Biochemist: The target is a bacterial Mut7-C RNase domain-containing protein: MKFIVDKMLGRLAKWLRLFGYDTVYFTEGSDKELVFESVRQQRILLTRDKGISKRKPLKIIFINSEKFAEQIEQLKSDLKIEIDTKKIFTRCIKCNTPLEKIEKEKVKDKVPPYTFETHDDFSYCPKCNKIYWQGSHIELAEKIIEKWQ

The starting minibinder is: NPPTEEEKARNRRLLEDGKQLFEEAMEKLNAIADKDPSAVDDDDMDDLFDIGQILGSMLPPNATEEDMELAQELKDGNEELLALLMRIMEAQ

Co-folded model of the target and the binder:
Amino acid sequence: MKFIVDKMLGRLAKWLRLFGYDTVYFTEGSDKELVFESVRQQRILLTRDKGISKRKPLKIIFINSEKFAEQIEQLKSDLKIEIDTKKIFTRCIKCNTPLEKIEKEKVKDKVPPYTFETHDDFSYCPKCNKIYWQGSHIELAEKIIEKWQ
Amino acid sequence: NPPTEEEKARNRRLLEDGKQLFEEAMEKLNAIADKDPSAVDDDDMDDLFDIGQILGSMLPPNATEEDMELAQELKDGNEELLALLMRIMEAQ
């Protein structure tokens, strides 16, 4: 299940990426271009713009609320999305790229010394070179799931 | 297996580095918490998720009693930081 999100839903896009969903954040272009990319990439369009025509092959969900918690409840109801702890922090929140494993030796000078010495498993985004580490993801993920489920 | 003097110095430096990371994270969180929720931007959201990665820090090996006290302060601070992070995210 893959998404494309218009510029009005940037916060939702980052949360969906956190949950491991492939989510394009469409910030530049017309509604026509947005619809074209949604169909071309076989993505579900999430938008608050009710002026967009619901015609096949376009898959579209009109997001009713400005509040993130209500948006997630709508997606759970309409699409049966699930929050899986194994998928949290597996995708770069900034650029949507899947994270890759990186050897601890290669991150020594790229993370704070405390982080390097206290963690063993690291991942990185190959597009933006941002470094991520294990353990912190699991604890935050468990708190998010407990709070939002 | 008591720590060598070299290990003690290294552990102290690492714990002090960890304390500074925590203090910087709390400063950023408090700055975001002071904003109207509508003023929270994409860079703030990136910072919130980056700060979430600080959670769950481990103790260095062969920690002294003094190191354990500082590590407990960091753990207590992690819980406070997570609570503040969750409060900010709920306000969205």

Structural biologist: All structures and outcomes here are computed predictions, with no experimental check.

Biochemist: What does L15E/D50P do?

Structural biologist: It is predicted to diminish binding sharply, and no reliable complex emerges. Binder L15 has no stable target contact, while D50, in helix 2, forms a salt bridge with target K130. Proline removes that charge and may distort the helix, though L15E could contribute.

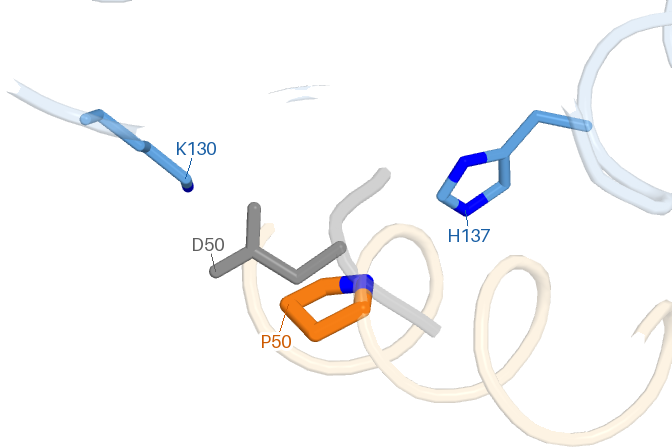
D50P near target K130 and H137, with the old side chain gray, the new one orange and target residues blue. Only one of the repeated predictions is pictured each time, with dashes for its possible hydrogen bonds; the text follows the consensus of the predictions, so the two can differ.

Biochemist: And L14Q/F49G/L55F?

Structural biologist: Predicted binding is far weaker, again without a dependable pose. In the starting design, still our reference, L14 lies against target P113, Y114 and E117, F49 against K14, W15, L18 and I93, and L55 against L140. Losing the F49 ring plausibly empties a hydrophobic patch, but the substitutions cannot be separated.

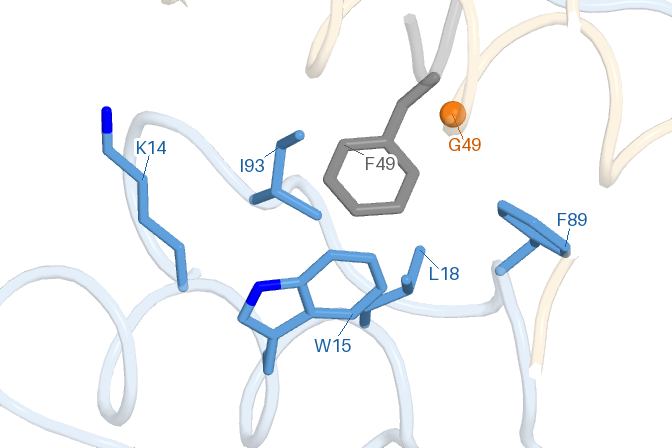
F49G beside target W15, L18 and I93.

Biochemist: What about R10E?

Structural biologist: It is predicted to be neutral, so the reference stands. The helix 1 salt bridge to target E117 disappears, while binder D17 gains a hydrogen bond to the target's Y114 backbone. That bridge appears dispensable.

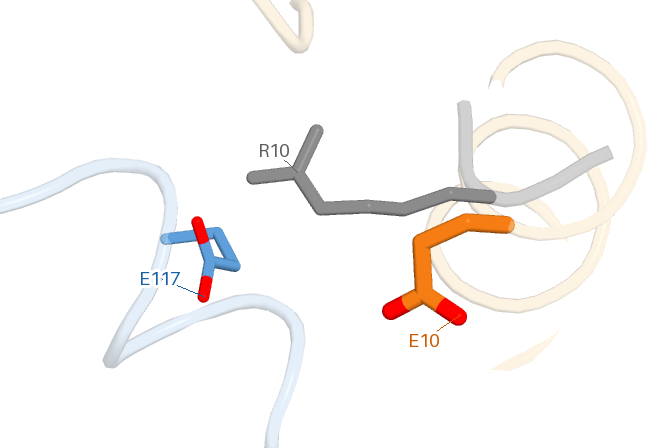
R10E near target E117.

Biochemist: How does Q20R/Q53M/E90L fare?

Structural biologist: It is predicted to boost binding and becomes the reference. M53 keeps the glutamine's contacts with target Y132, W133 and H137, including the backbone hydrogen bond to W133, and also reaches F89. Flexible, nonpolar methionine may suit this aromatic pocket. L90 trades a salt bridge with target K147 for packing against I144, and position 20 stays off the interface. No substitution earns the credit alone.

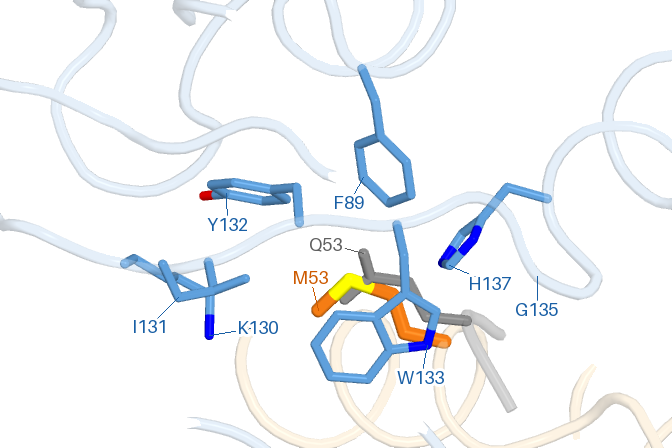
Q53M among target F89, Y132, W133 and H137.

Biochemist: What happens with D42Q/M89V/Q92V?

Structural biologist: It is expected to hurt badly. Q42 still lies against target K14, but without a complementary charge. In helix 3, the shorter V89 keeps target W15 and loses L140. V92 retains a backbone hydrogen bond to target R11 but loses the one to F68. The binder's C-terminal end seems less well anchored.

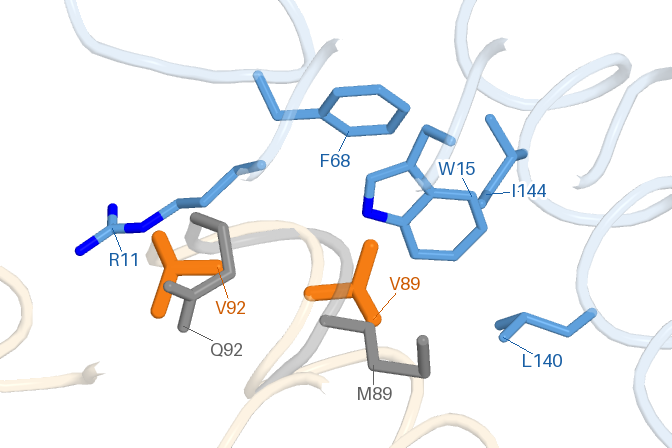
Q92V and M89V near target R11, W15, F68 and L140.

Biochemist: And F49L/Q92N?

Structural biologist: The pair is predicted to be highly damaging, leaving no trustworthy pose. Leucine may not cover target W15, L18 and I93 as the phenyl ring does, and asparagine may be too short to preserve the Q92 hydrogen bond to target R11.

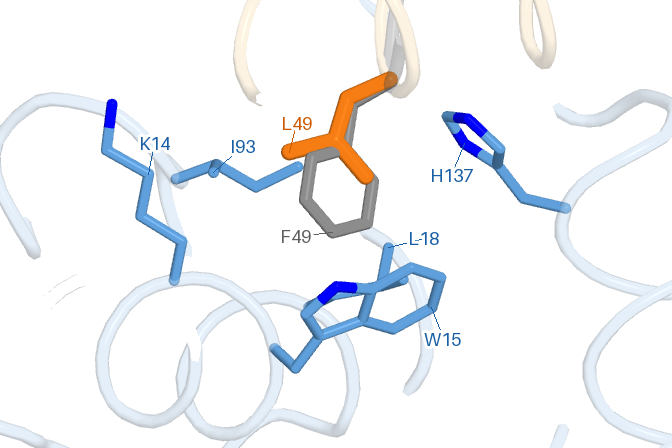
F49L beside target W15, L18 and I93.

Biochemist: What does M58Y do?

Structural biologist: It is predicted to be beneficial and is carried forward. In the loop after helix 2, M58 touches target T118 and hydrogen-bonds to Y114 through its backbone. Tyrosine packs against both, while binder G56 takes up a backbone hydrogen bond to Y114. The ring probably offers this aromatic neighbor a broader surface.

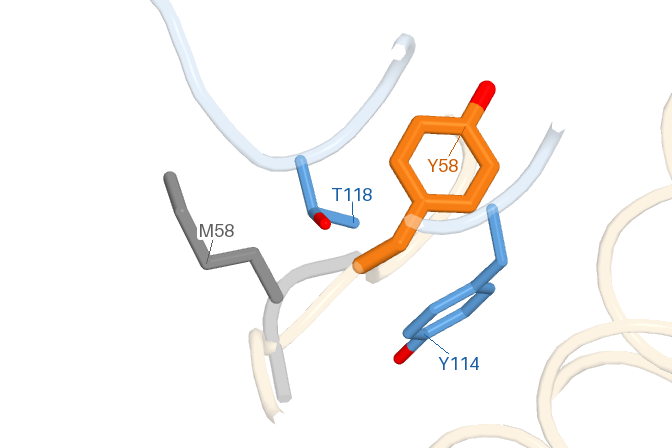
M58Y beside target Y114 and T118.

Biochemist: How about N78G/L90N?

Structural biologist: Predicted binding is stronger, making this the reference. The substituted helix 3 residues explain little: position 78 only grazes target S136 either way, and N90 gives up I144 to brush K67 and A69. Elsewhere, binder G52 hydrogen-bonds to target S136, L70 meets Y114 and E79 pairs with K143, while Y58 loosens its contact. The binder may be settling differently.

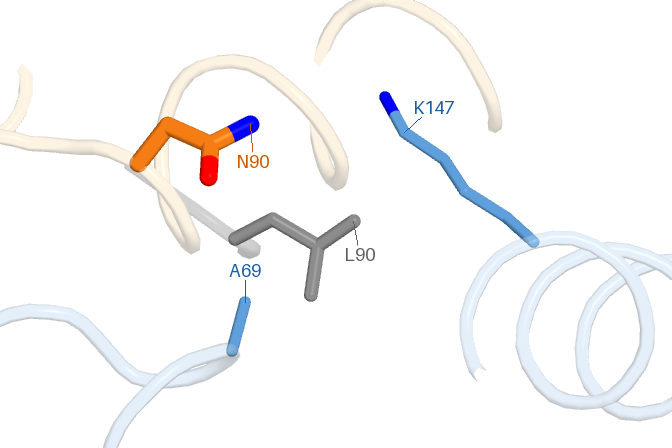
L90N near target A69 and K147, with the old binder overlaid on the new pose.

Biochemist: What comes of S38Q/F49Y?

Structural biologist: It is predicted to be strongly deleterious. Loop position 38 loses a marginal contact with target R11. Y49 keeps target I93 and touches L18, but leaves W15, and binder G52 loses a hydrogen bond to S136. The added hydroxyl may fit poorly in this nonpolar site, though S38Q accompanies it.

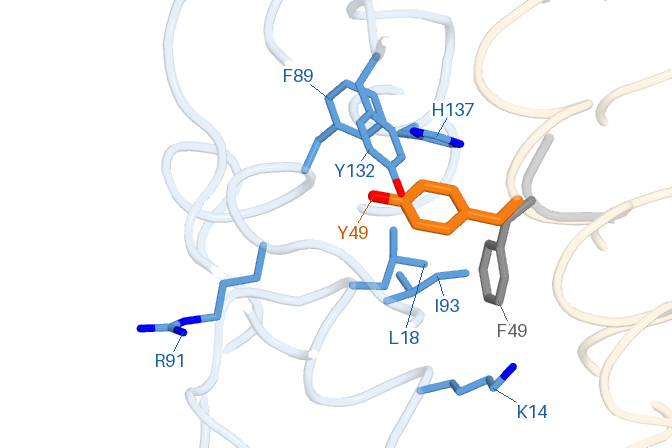
F49Y near target L18, I93 and H137.

Biochemist: And D17E/Y58L/L81Y?

Structural biologist: This design is expected to hurt. In helix 1, D17 touches target P113 and Y114 and hydrogen-bonds to the Y114 backbone; the longer glutamate keeps only the Y114 packing. L58 meets target Y114 and Y81 reaches L140, but binder M53 loses its hydrogen bond to W133. The new packing apparently does not compensate.

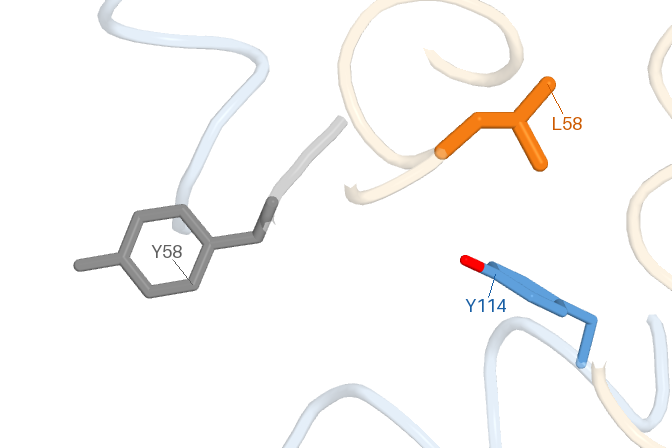
Y58L beside target Y114, with the old binder overlaid on the new pose.

Biochemist: What about D17I/G52Y?

Structural biologist: Predicted binding is much weaker. I17 still touches target Y114, but its side chain cannot hydrogen-bond. Y52 reaches target L18, F89 and I144 at the cost of the glycine's backbone hydrogen bonds to S136. Its bulk may displace helix 2, and binder L14, L21 and L70 also lose contacts along target P112 to Y114.

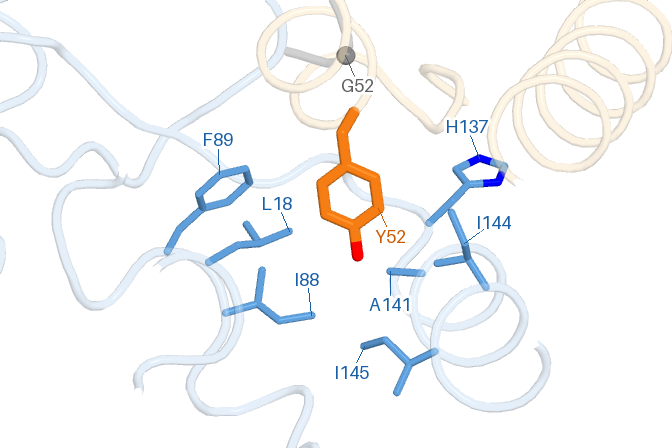
G52Y among target L18, F89 and I144.

Biochemist: How does G56N fare?

Structural biologist: It is predicted to be tolerated, with no clear gain, so glycine stays. G56 only skims target S136, whereas asparagine hydrogen-bonds to H119 and the Q134 backbone and rests against G135. Desolvation or loop strain may offset those bonds.

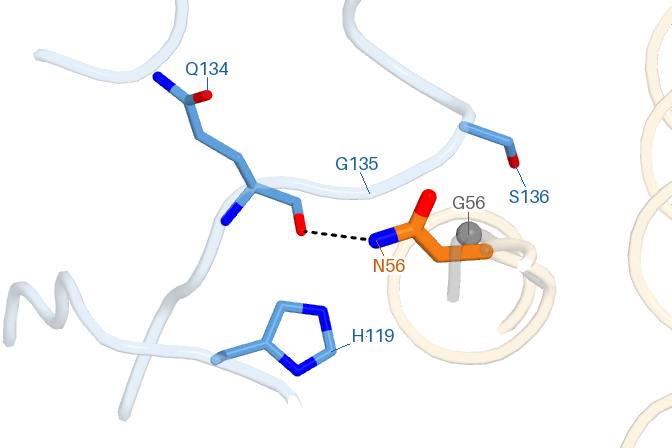
G56N near target H119, Q134 and G135.

Biochemist: And M53R/L70W/M89L?

Structural biologist: It is predicted to diminish binding greatly. R53 keeps target F89 and Y132 but no longer packs against W133 or H137, and a charge may be costly there. W70 loses target Y114. L89 retains only target W15, giving up methionine's hold on F68 and I144. Any of these could be responsible.

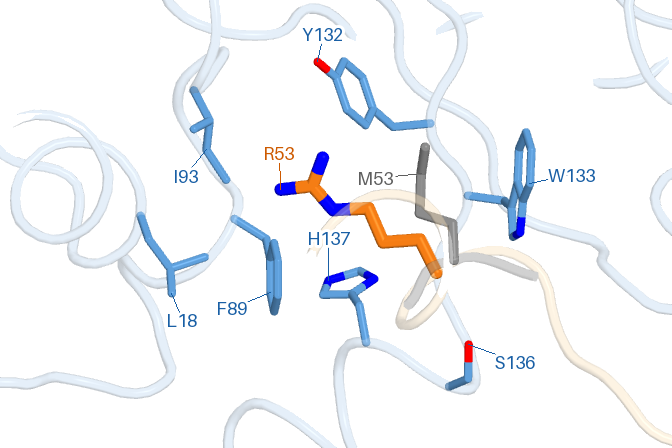
M53R among target F89, Y132, W133 and H137.

Biochemist: What does V40L/E79K/L84K do?

Structural biologist: It is expected to hurt considerably. Loop residue 40 loses its backbone hydrogen bond to target R11. E79K breaks the salt bridge with target K143 and could introduce repulsion. Position 84 has no lasting target contact either way.

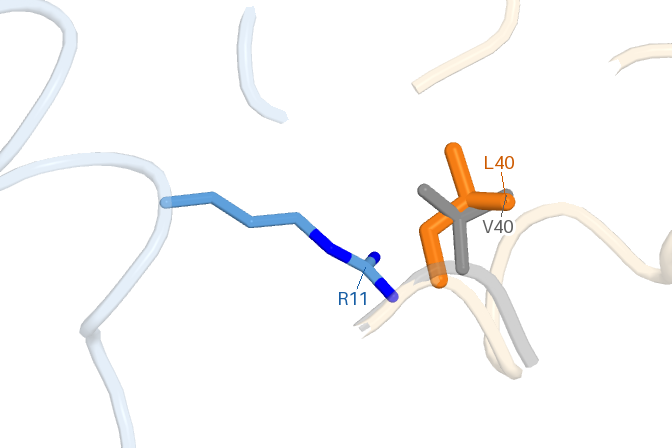
V40L beside target R11.

Biochemist: What about G56H?

Structural biologist: It is predicted to be severely damaging, with no credible pose. Glycine hardly contacts the target, so lost contacts do not explain it. Since asparagine is accommodated, the loop need not have glycine; perhaps the histidine ring is too bulky near target S136.

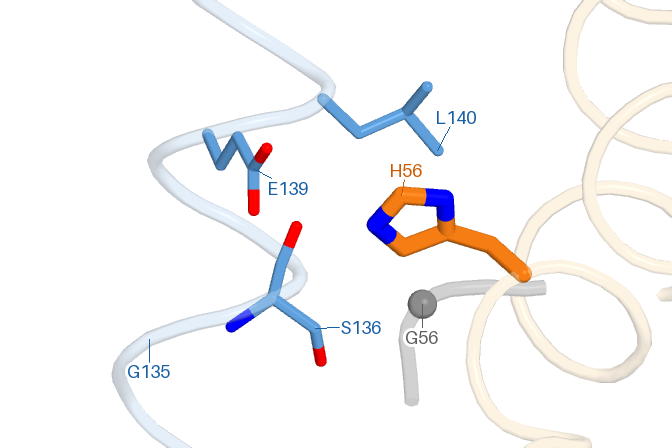
G56H near target G135, S136 and L140.

Biochemist: And L14P/L74Y?

Structural biologist: Predicted binding is weaker, and the reference stays. P14 keeps target E117 but loses P113, and proline may kink helix 1. Y74 touches target Y114 just as leucine does. Farther away, binder I88 loses its hold on target R11.

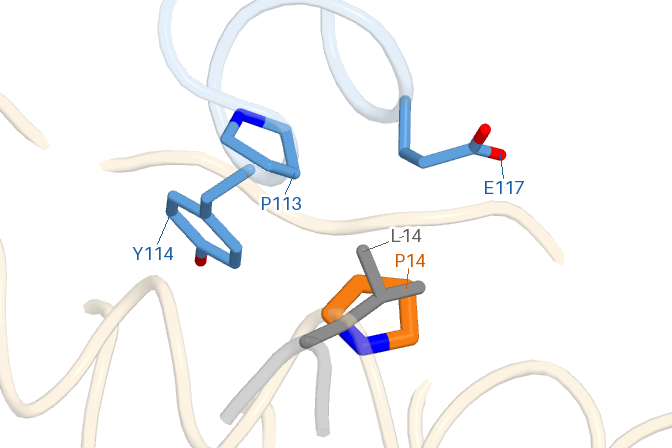
L14P near target P113, Y114 and E117.

Biochemist: Which design is best overall?

Structural biologist: The one carrying Q20R/Q53M/M58Y/N78G/E90N. Its modelled interface is confident, and predicted binding is far stronger than at the start: NPPTEEEKARNRRLLEDGKRLFEEAMEKLNAIADKDPSAVDDDDMDDLFDIGMILGSYLPPNATEEDMELAQELKDGGEELLALLMRIMNAQ

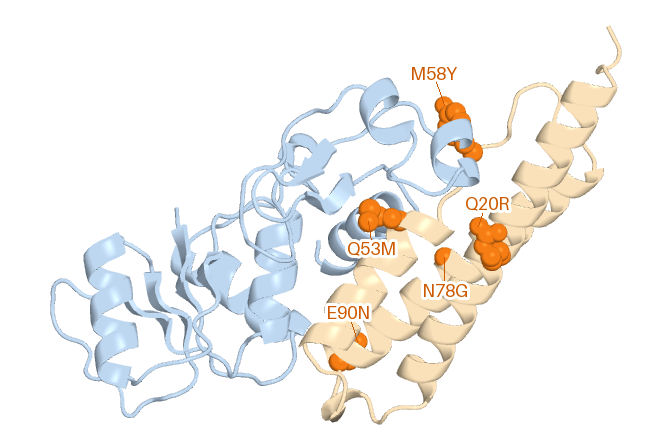
The final complex, with the target pale blue, the binder pale orange and side chains that differ from the start as orange spheres.

Biochemist: What does this target want from a binder?

Structural biologist: The predictions favor a nonpolar center: binder F49 against target W15 and I93, M53 in the aromatic pocket around F89 and Y132, and M89 spanning W15, F68 and I144. Glycine at binder 52 lets the backbone approach target S136. Target P112 to Y114 suits the binder's leucines at 14, 21, 70 and 74, with D17 supplying a hydrogen bond. Tyrosine is favored over methionine at binder 58, although its final contact is light.

Around this, the predictions favor binder acids at 46, 50 and 79 facing target K14, K130 and K143, and backbone hydrogen bonds from binder 37, 40 and 88 to target R11. They argue against histidine at binder 56 and, less certainly because other substitutions came along, against replacing F49, bulk at 52, charge at 53, branched residues at 89, lysine at 79 and proline within the contacting helices.